# A nanobody against a DUF952 protein

Our surface was a patch of loops, helical segments and strand on a DUF952 domain-containing protein from Beutenbergiaceae. It offered a binder several acidic side chains, a tyrosine, some aliphatic residues and the bare backbone of glycines.

The target sequence, possibly one domain of the protein, was: MRGTVWHLALADDWALAQRLGAYAMSTRGARLADVGFVHASSADQVDGVANAFYADLASEGAVALEIDADVLAGEGIACVLEPGDPRDQTSQRFPHVYGEVPVEAVRRALPWRGTLTATLGG

The starting nanobody was: QVQLVESGGGSVQAGGSLRLSCAASGSTLSKYAVGWFRQAPGKEREGVAALSYRAGTTYYADSVKGRFTVSLDNAKNTVYLQMNSLKPEDTALYYCAAGRAFNKGLSRPPAYIYWGQGTQVTVSA

All structures and binding changes came from a computer model judging predicted interfaces, and none was measured. Numbering ran sequentially along each chain, without an antibody scheme. Each variant was made from the best design so far, which I'll call the reference.

## The binder's loops and the target's Gly76 region

We began with Tyr114Gln in the binder's CDR3, where the tyrosine lay against target Gly76. The sequence containing it was predicted to bind more loosely, and the starting design stayed the reference. The variant could not be placed reliably. Glycine leaves backbone exposed, which a flat ring probably covered better than a flexible amide.

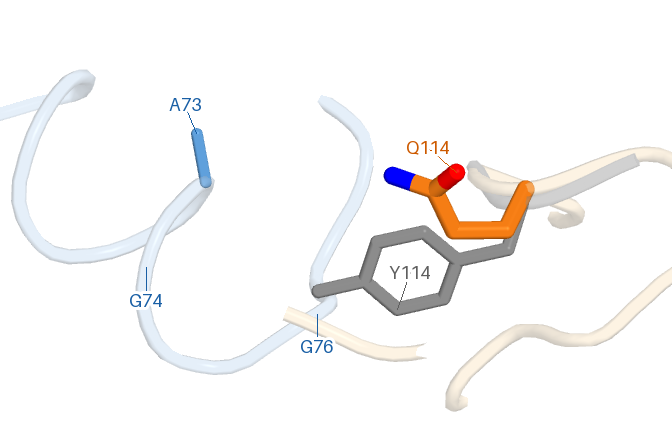
Tyr114Gln is laid onto the earlier pose, with the old side chain gray, the new one orange, and target Ala73, Gly74 and Gly76 blue. Here and below, any dashes link polar atoms that lie close in one sampled model; a bond that most other predictions lack is treated as absent in the text.

Ala55Gly removed a methyl group from a CDR2 residue with no consistent target contact. This variant engaged the target less strongly than the reference did in the model. Its placement was uncertain, and contacts did not explain the loss.

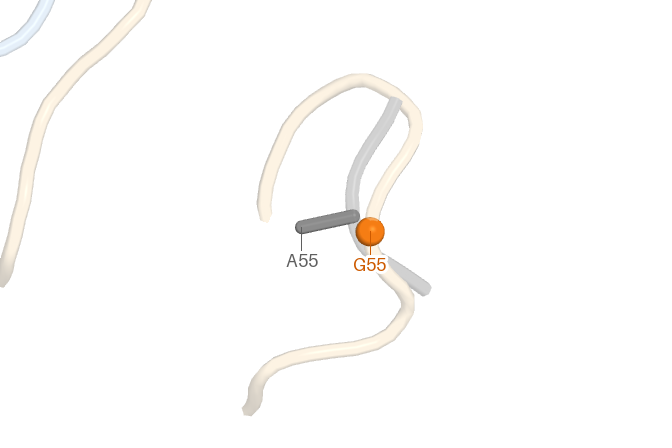
Ala55Gly is shown with no target residue close enough to draw.

In CDR1, Tyr32His replaced a ring that grazed target Glu75 and Gly76. Carrying it, the nanobody was predicted to be a weaker binder. No dependable complex emerged. With so little contact at stake, the tyrosine may have mattered more for supporting the binder's own loops.

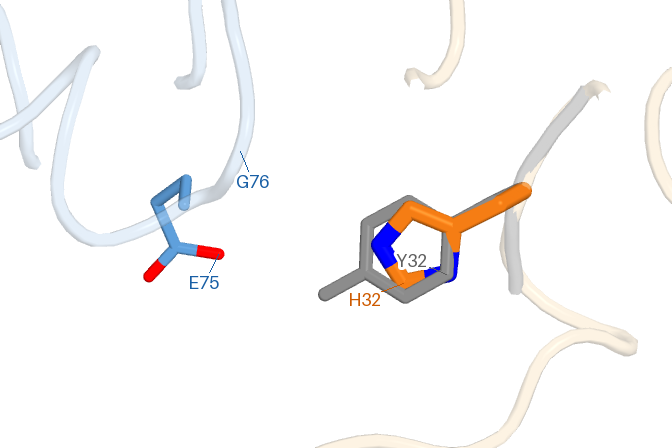
Tyr32His is laid onto the earlier pose beside target Glu75 and Gly76.

Arg100Leu changed a CDR3 arginine that formed a salt bridge with target Glu75, hydrogen-bonded to its backbone and leaned on target Ile77. Placed in the reference, it seemed unfavorable to predicted binding. The new contacts could not be established, but leucine can supply neither charge nor side-chain hydrogen bonds, a likely handicap beside a glutamate.

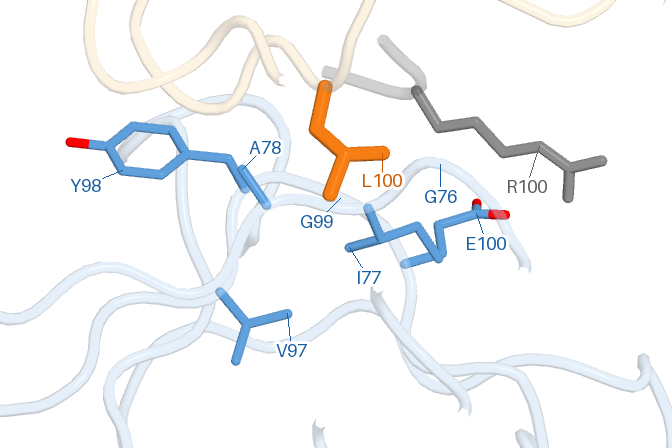
Arg100Leu is laid onto the earlier pose among target residues including Gly76, Ile77, Tyr98 and Glu100.

Ile113Ala shortened a CDR3 side chain that rested on target Ala73, Gly76 and Ala78. The resulting sequence was predicted to bind more tightly and became the reference. Alanine still met Gly76 and Ala78 but no longer reached Ala73, and binder Phe102 lost contact with target Ala33. So more contact was not automatically better: perhaps the smaller residue let the loop settle more comfortably.

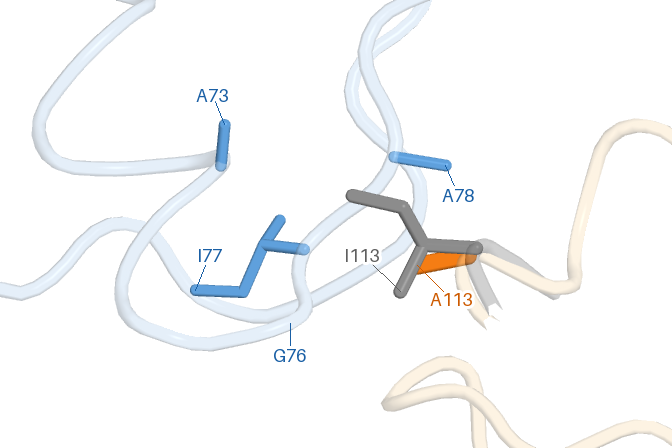
Ile113Ala is shown with target Ala73, Gly76, Ile77 and Ala78.

## Target Tyr98 and the margins of the interface

Arg54Gly/Pro110Phe altered two binder loops. Arg54 in CDR2 now had a salt bridge to target Glu100, while Pro110 in CDR3 sat against target Glu82 and Tyr98. The variant was computed to engage the target far less strongly than the reference, and it had no reliable placement. Lost charge pairing or a crowding ring could have been responsible, but the pair did not separate them.

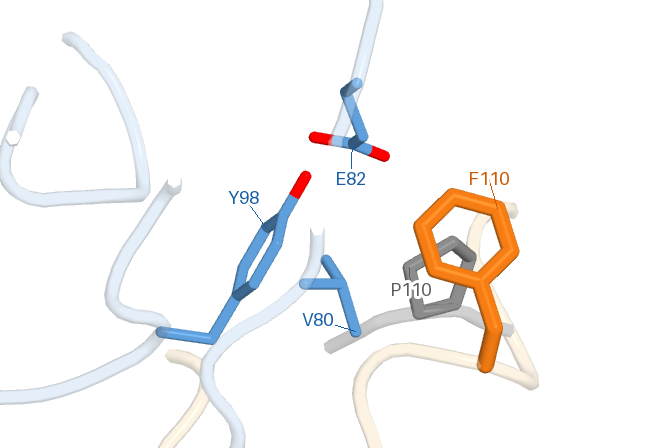
Pro110Phe is shown with target Val80, Glu82 and Tyr98.

Lys104Pro changed a CDR3 residue that had no persistent contact with the target. With it, the nanobody was expected to be a far weaker binder. The complex was too uncertain to explain why, though proline restricts the backbone and removes its amide hydrogen, and so may have distorted the loop.

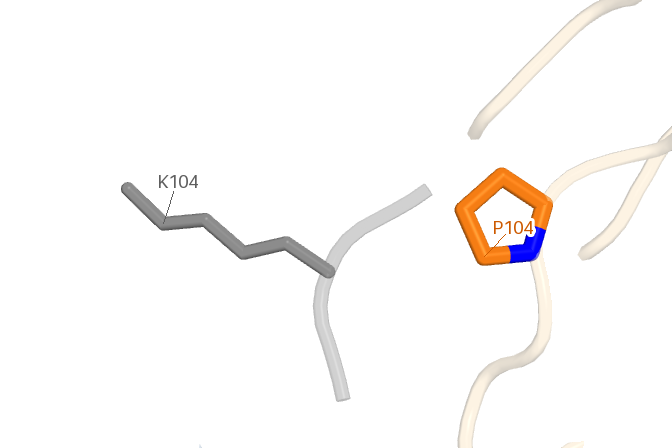
Lys104Pro is laid onto the earlier pose, with no target residue near enough to draw.

Tyr32Gly took us back to the CDR1 tyrosine, which now only brushed target Glu75. In the reference, this substitution appeared highly unfavorable to modelled binding. No trustworthy arrangement was found. Histidine had cost something and glycine cost a great deal, consistent with a large ring propping up the binding loops.

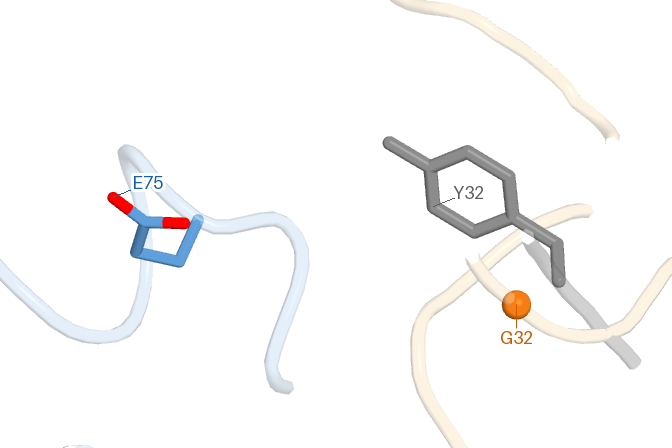
Tyr32Gly is shown beside target Glu75.

Gly99Ser added a small polar side chain in CDR3, where the glycine lightly touched target Gly76. The sequence containing it was predicted to bind far more loosely. Its contacts were unresolved; there may have been no room for a side chain, or the loop may have needed glycine's backbone freedom.

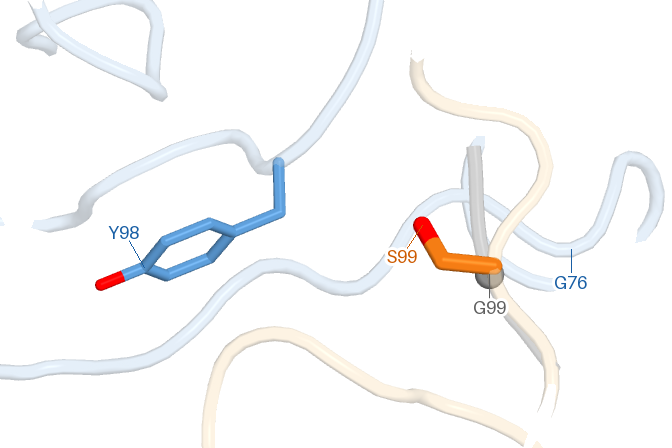
Gly99Ser is laid onto the earlier pose near target Gly76 and Tyr98.

Phe102Val/Pro110Val put two valines into CDR3. Phe102 by now had no stable target contact, and Pro110 still lay against target Glu82 and Tyr98. In the model, this variant engaged the target far more strongly, and it became the reference, with Ala113 retained. Val102 met target Leu32, while Val110 met target Val80 and Tyr98. Compact hydrophobic side chains plausibly suited both nonpolar spots, although neither substitution could be credited alone.

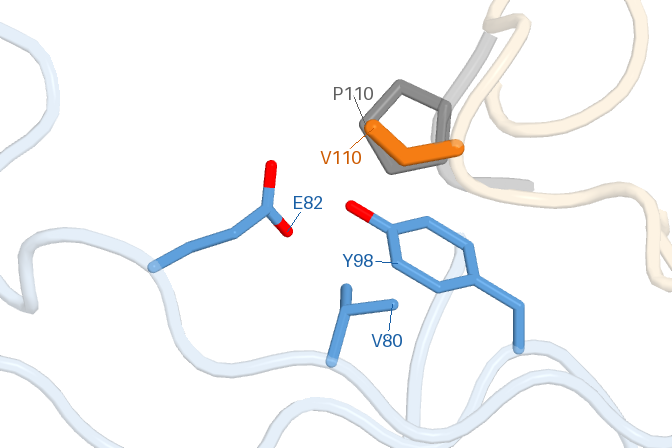
Pro110Val is shown with target Val80, Glu82 and Tyr98.

Gly99Asp revisited the binder glycine that skimmed target Gly76. Carrying it, the nanobody was predicted to be far weaker than the new reference. It could not be positioned with confidence. A negative charge may have been unwelcome on this acidic surface, but neutral serine had also done badly, so losing glycine was the simpler explanation.

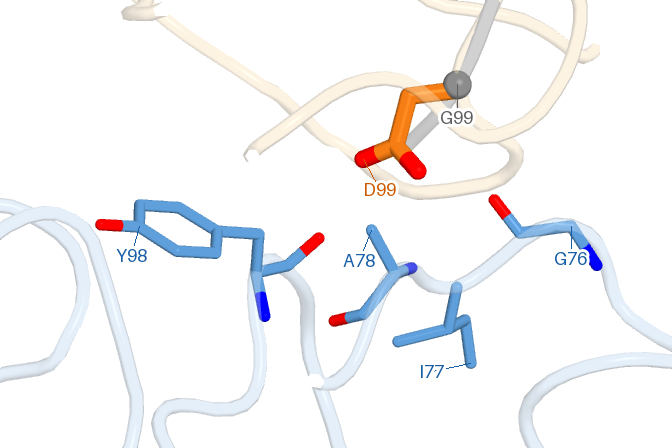
Gly99Asp is laid onto the earlier pose near target Gly76, Ile77, Ala78 and Tyr98.

Ala111His enlarged a CDR3 residue that rested against target Tyr98. This seemed strongly unfavorable to computed binding. The model gave no firm geometry, but an imidazole ring was probably too much for a space that suited a methyl group.

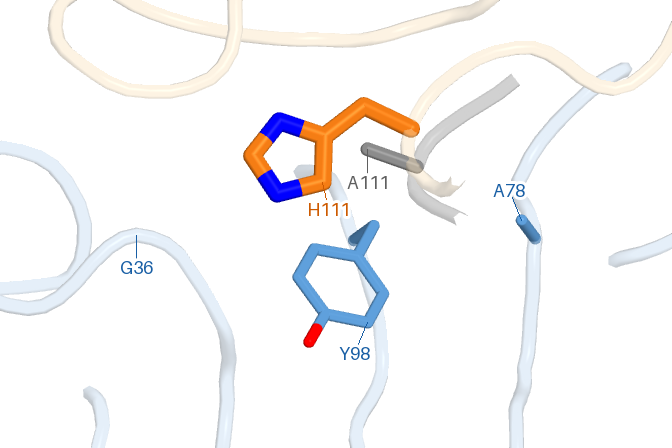
Ala111His is shown with target Gly36, Ala78 and Tyr98.

Next came Val102Tyr/Arg108Phe, both in CDR3. Val102 touched target Leu32, while Arg108 formed a salt bridge with target Glu82 and both hydrogen-bonded to and lay against target Tyr98. The sequence containing the pair was predicted to bind far more loosely. Its arrangement remained uncertain. Phenylalanine could not replace arginine's polar bonds, and tyrosine may have been too bulky near Leu32; either or both could have caused the drop.

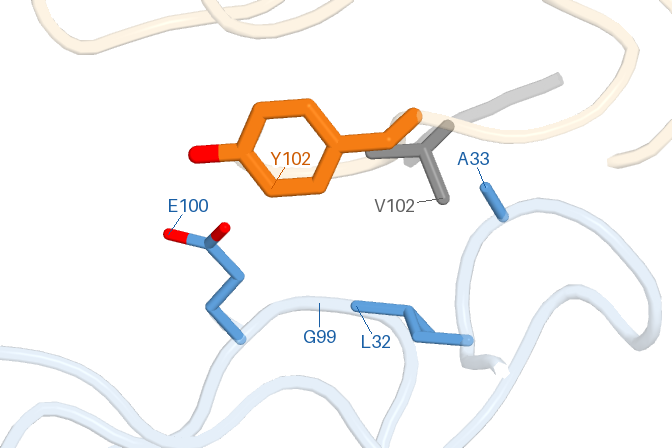
Val102Tyr is shown with target Leu32, Ala33, Gly99 and Glu100.

Ala111Ser added a hydroxyl to the binder alanine facing target Tyr98. This variant was modelled as engaging the target less strongly than the reference did. Serine kept the Tyr98 contact, so the cost may have come from burying a polar group without a partner. Together with the histidine result, that suggested a small, nonpolar site.

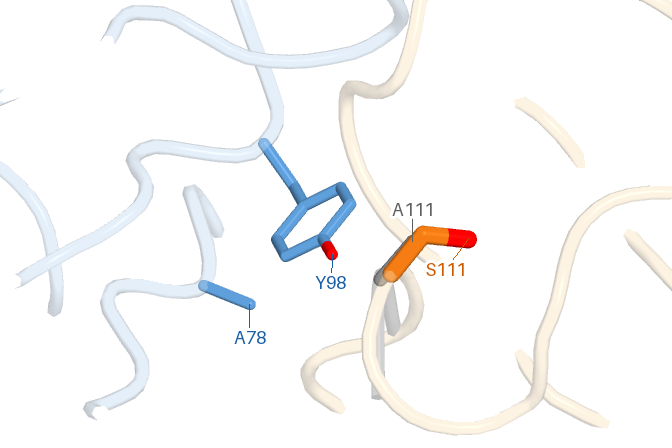
Ala111Ser is shown with target Ala78 and Tyr98.

## CDR3 beside target Ala33

Asn103Gly removed a CDR3 side chain that touched target Ala33 and hydrogen-bonded to its backbone. Carrying it, the nanobody was predicted to be a stronger binder, and it became the reference. Glycine itself hardly reached Ala33, but neighboring binder Lys104 gained a backbone-to-backbone hydrogen bond with that residue. Binder Arg54 also regained its salt bridge to target Glu100, and binder Arg100 came against target Gly76. Glycine's flexibility probably allowed the loop to reseat.

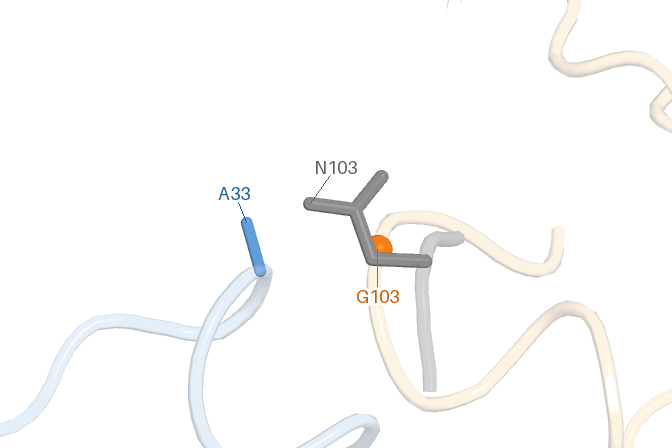
Asn103Gly is shown beside target Ala33.

Gly103Leu put a large hydrophobic side chain on that same glycine, with its faint contact to target Ala33. Placed in the reference, it appeared very unfavorable to predicted binding. Leucine found no lasting contact, and the Lys104 backbone bond disappeared. Binder Arg100 and Tyr114 gained hydrogen bonds to the backbone of target Gly76, and binder Ala113 met target Ala78, but these apparently could not offset the loss at Ala33.

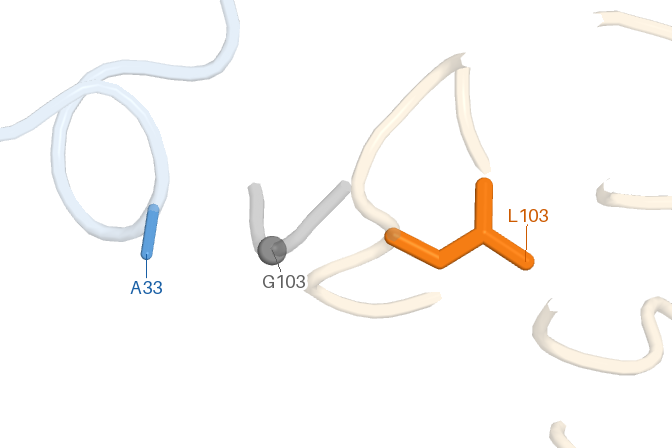
Gly103Leu is shown beside target Ala33.

## The whole interface

The best design carried Phe102Val/Asn103Gly/Pro110Val/Ile113Ala. It was predicted to bind far better than the start, and its interface was modelled with confidence.

Its sequence was: QVQLVESGGGSVQAGGSLRLSCAASGSTLSKYAVGWFRQAPGKEREGVAALSYRAGTTYYADSVKGRFTVSLDNAKNTVYLQMNSLKPEDTALYYCAAGRAVGKGLSRPVAYAYWGQGTQVTVSA

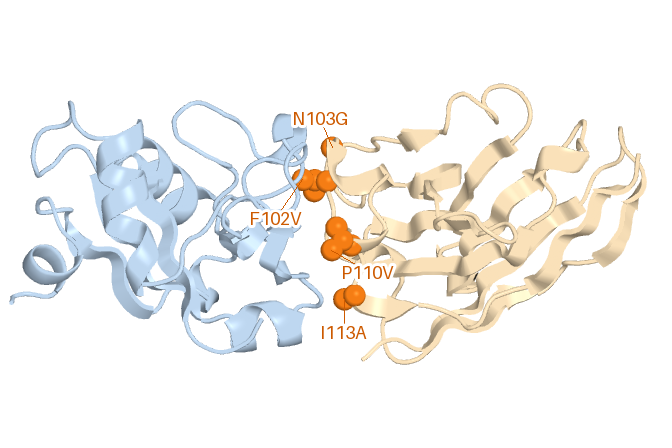
The final complex is shown with the target pale blue, the binder pale orange and the side chains that differ from the start as orange spheres.

So what did this target want? The predictions favored an interface carried mostly by CDR3, with compact nonpolar side chains: binder Val102 on target Leu32, Val110 and Ala111 on target Tyr98, and Ala113 on target Gly76, which the aromatic Tyr114 also covered.

Around these, they favored arginines. Binder Arg54 paired with target Glu100, and Arg108 bonded to target Glu82 and Tyr98, though neither was changed alone. Binder Arg100 did better than leucine, although in the final complex it lay against target Gly76 and Ile77 without its original salt bridge.

They also favored glycine at binder positions 99 and 103, tyrosine at 32, alanine at 55, and a backbone at 104 free to bond with target Ala33. The things to avoid were added side chains at those glycines, proline at 104, bulk or polarity at 111 and, less certainly, aromatic rings at 102 and 110.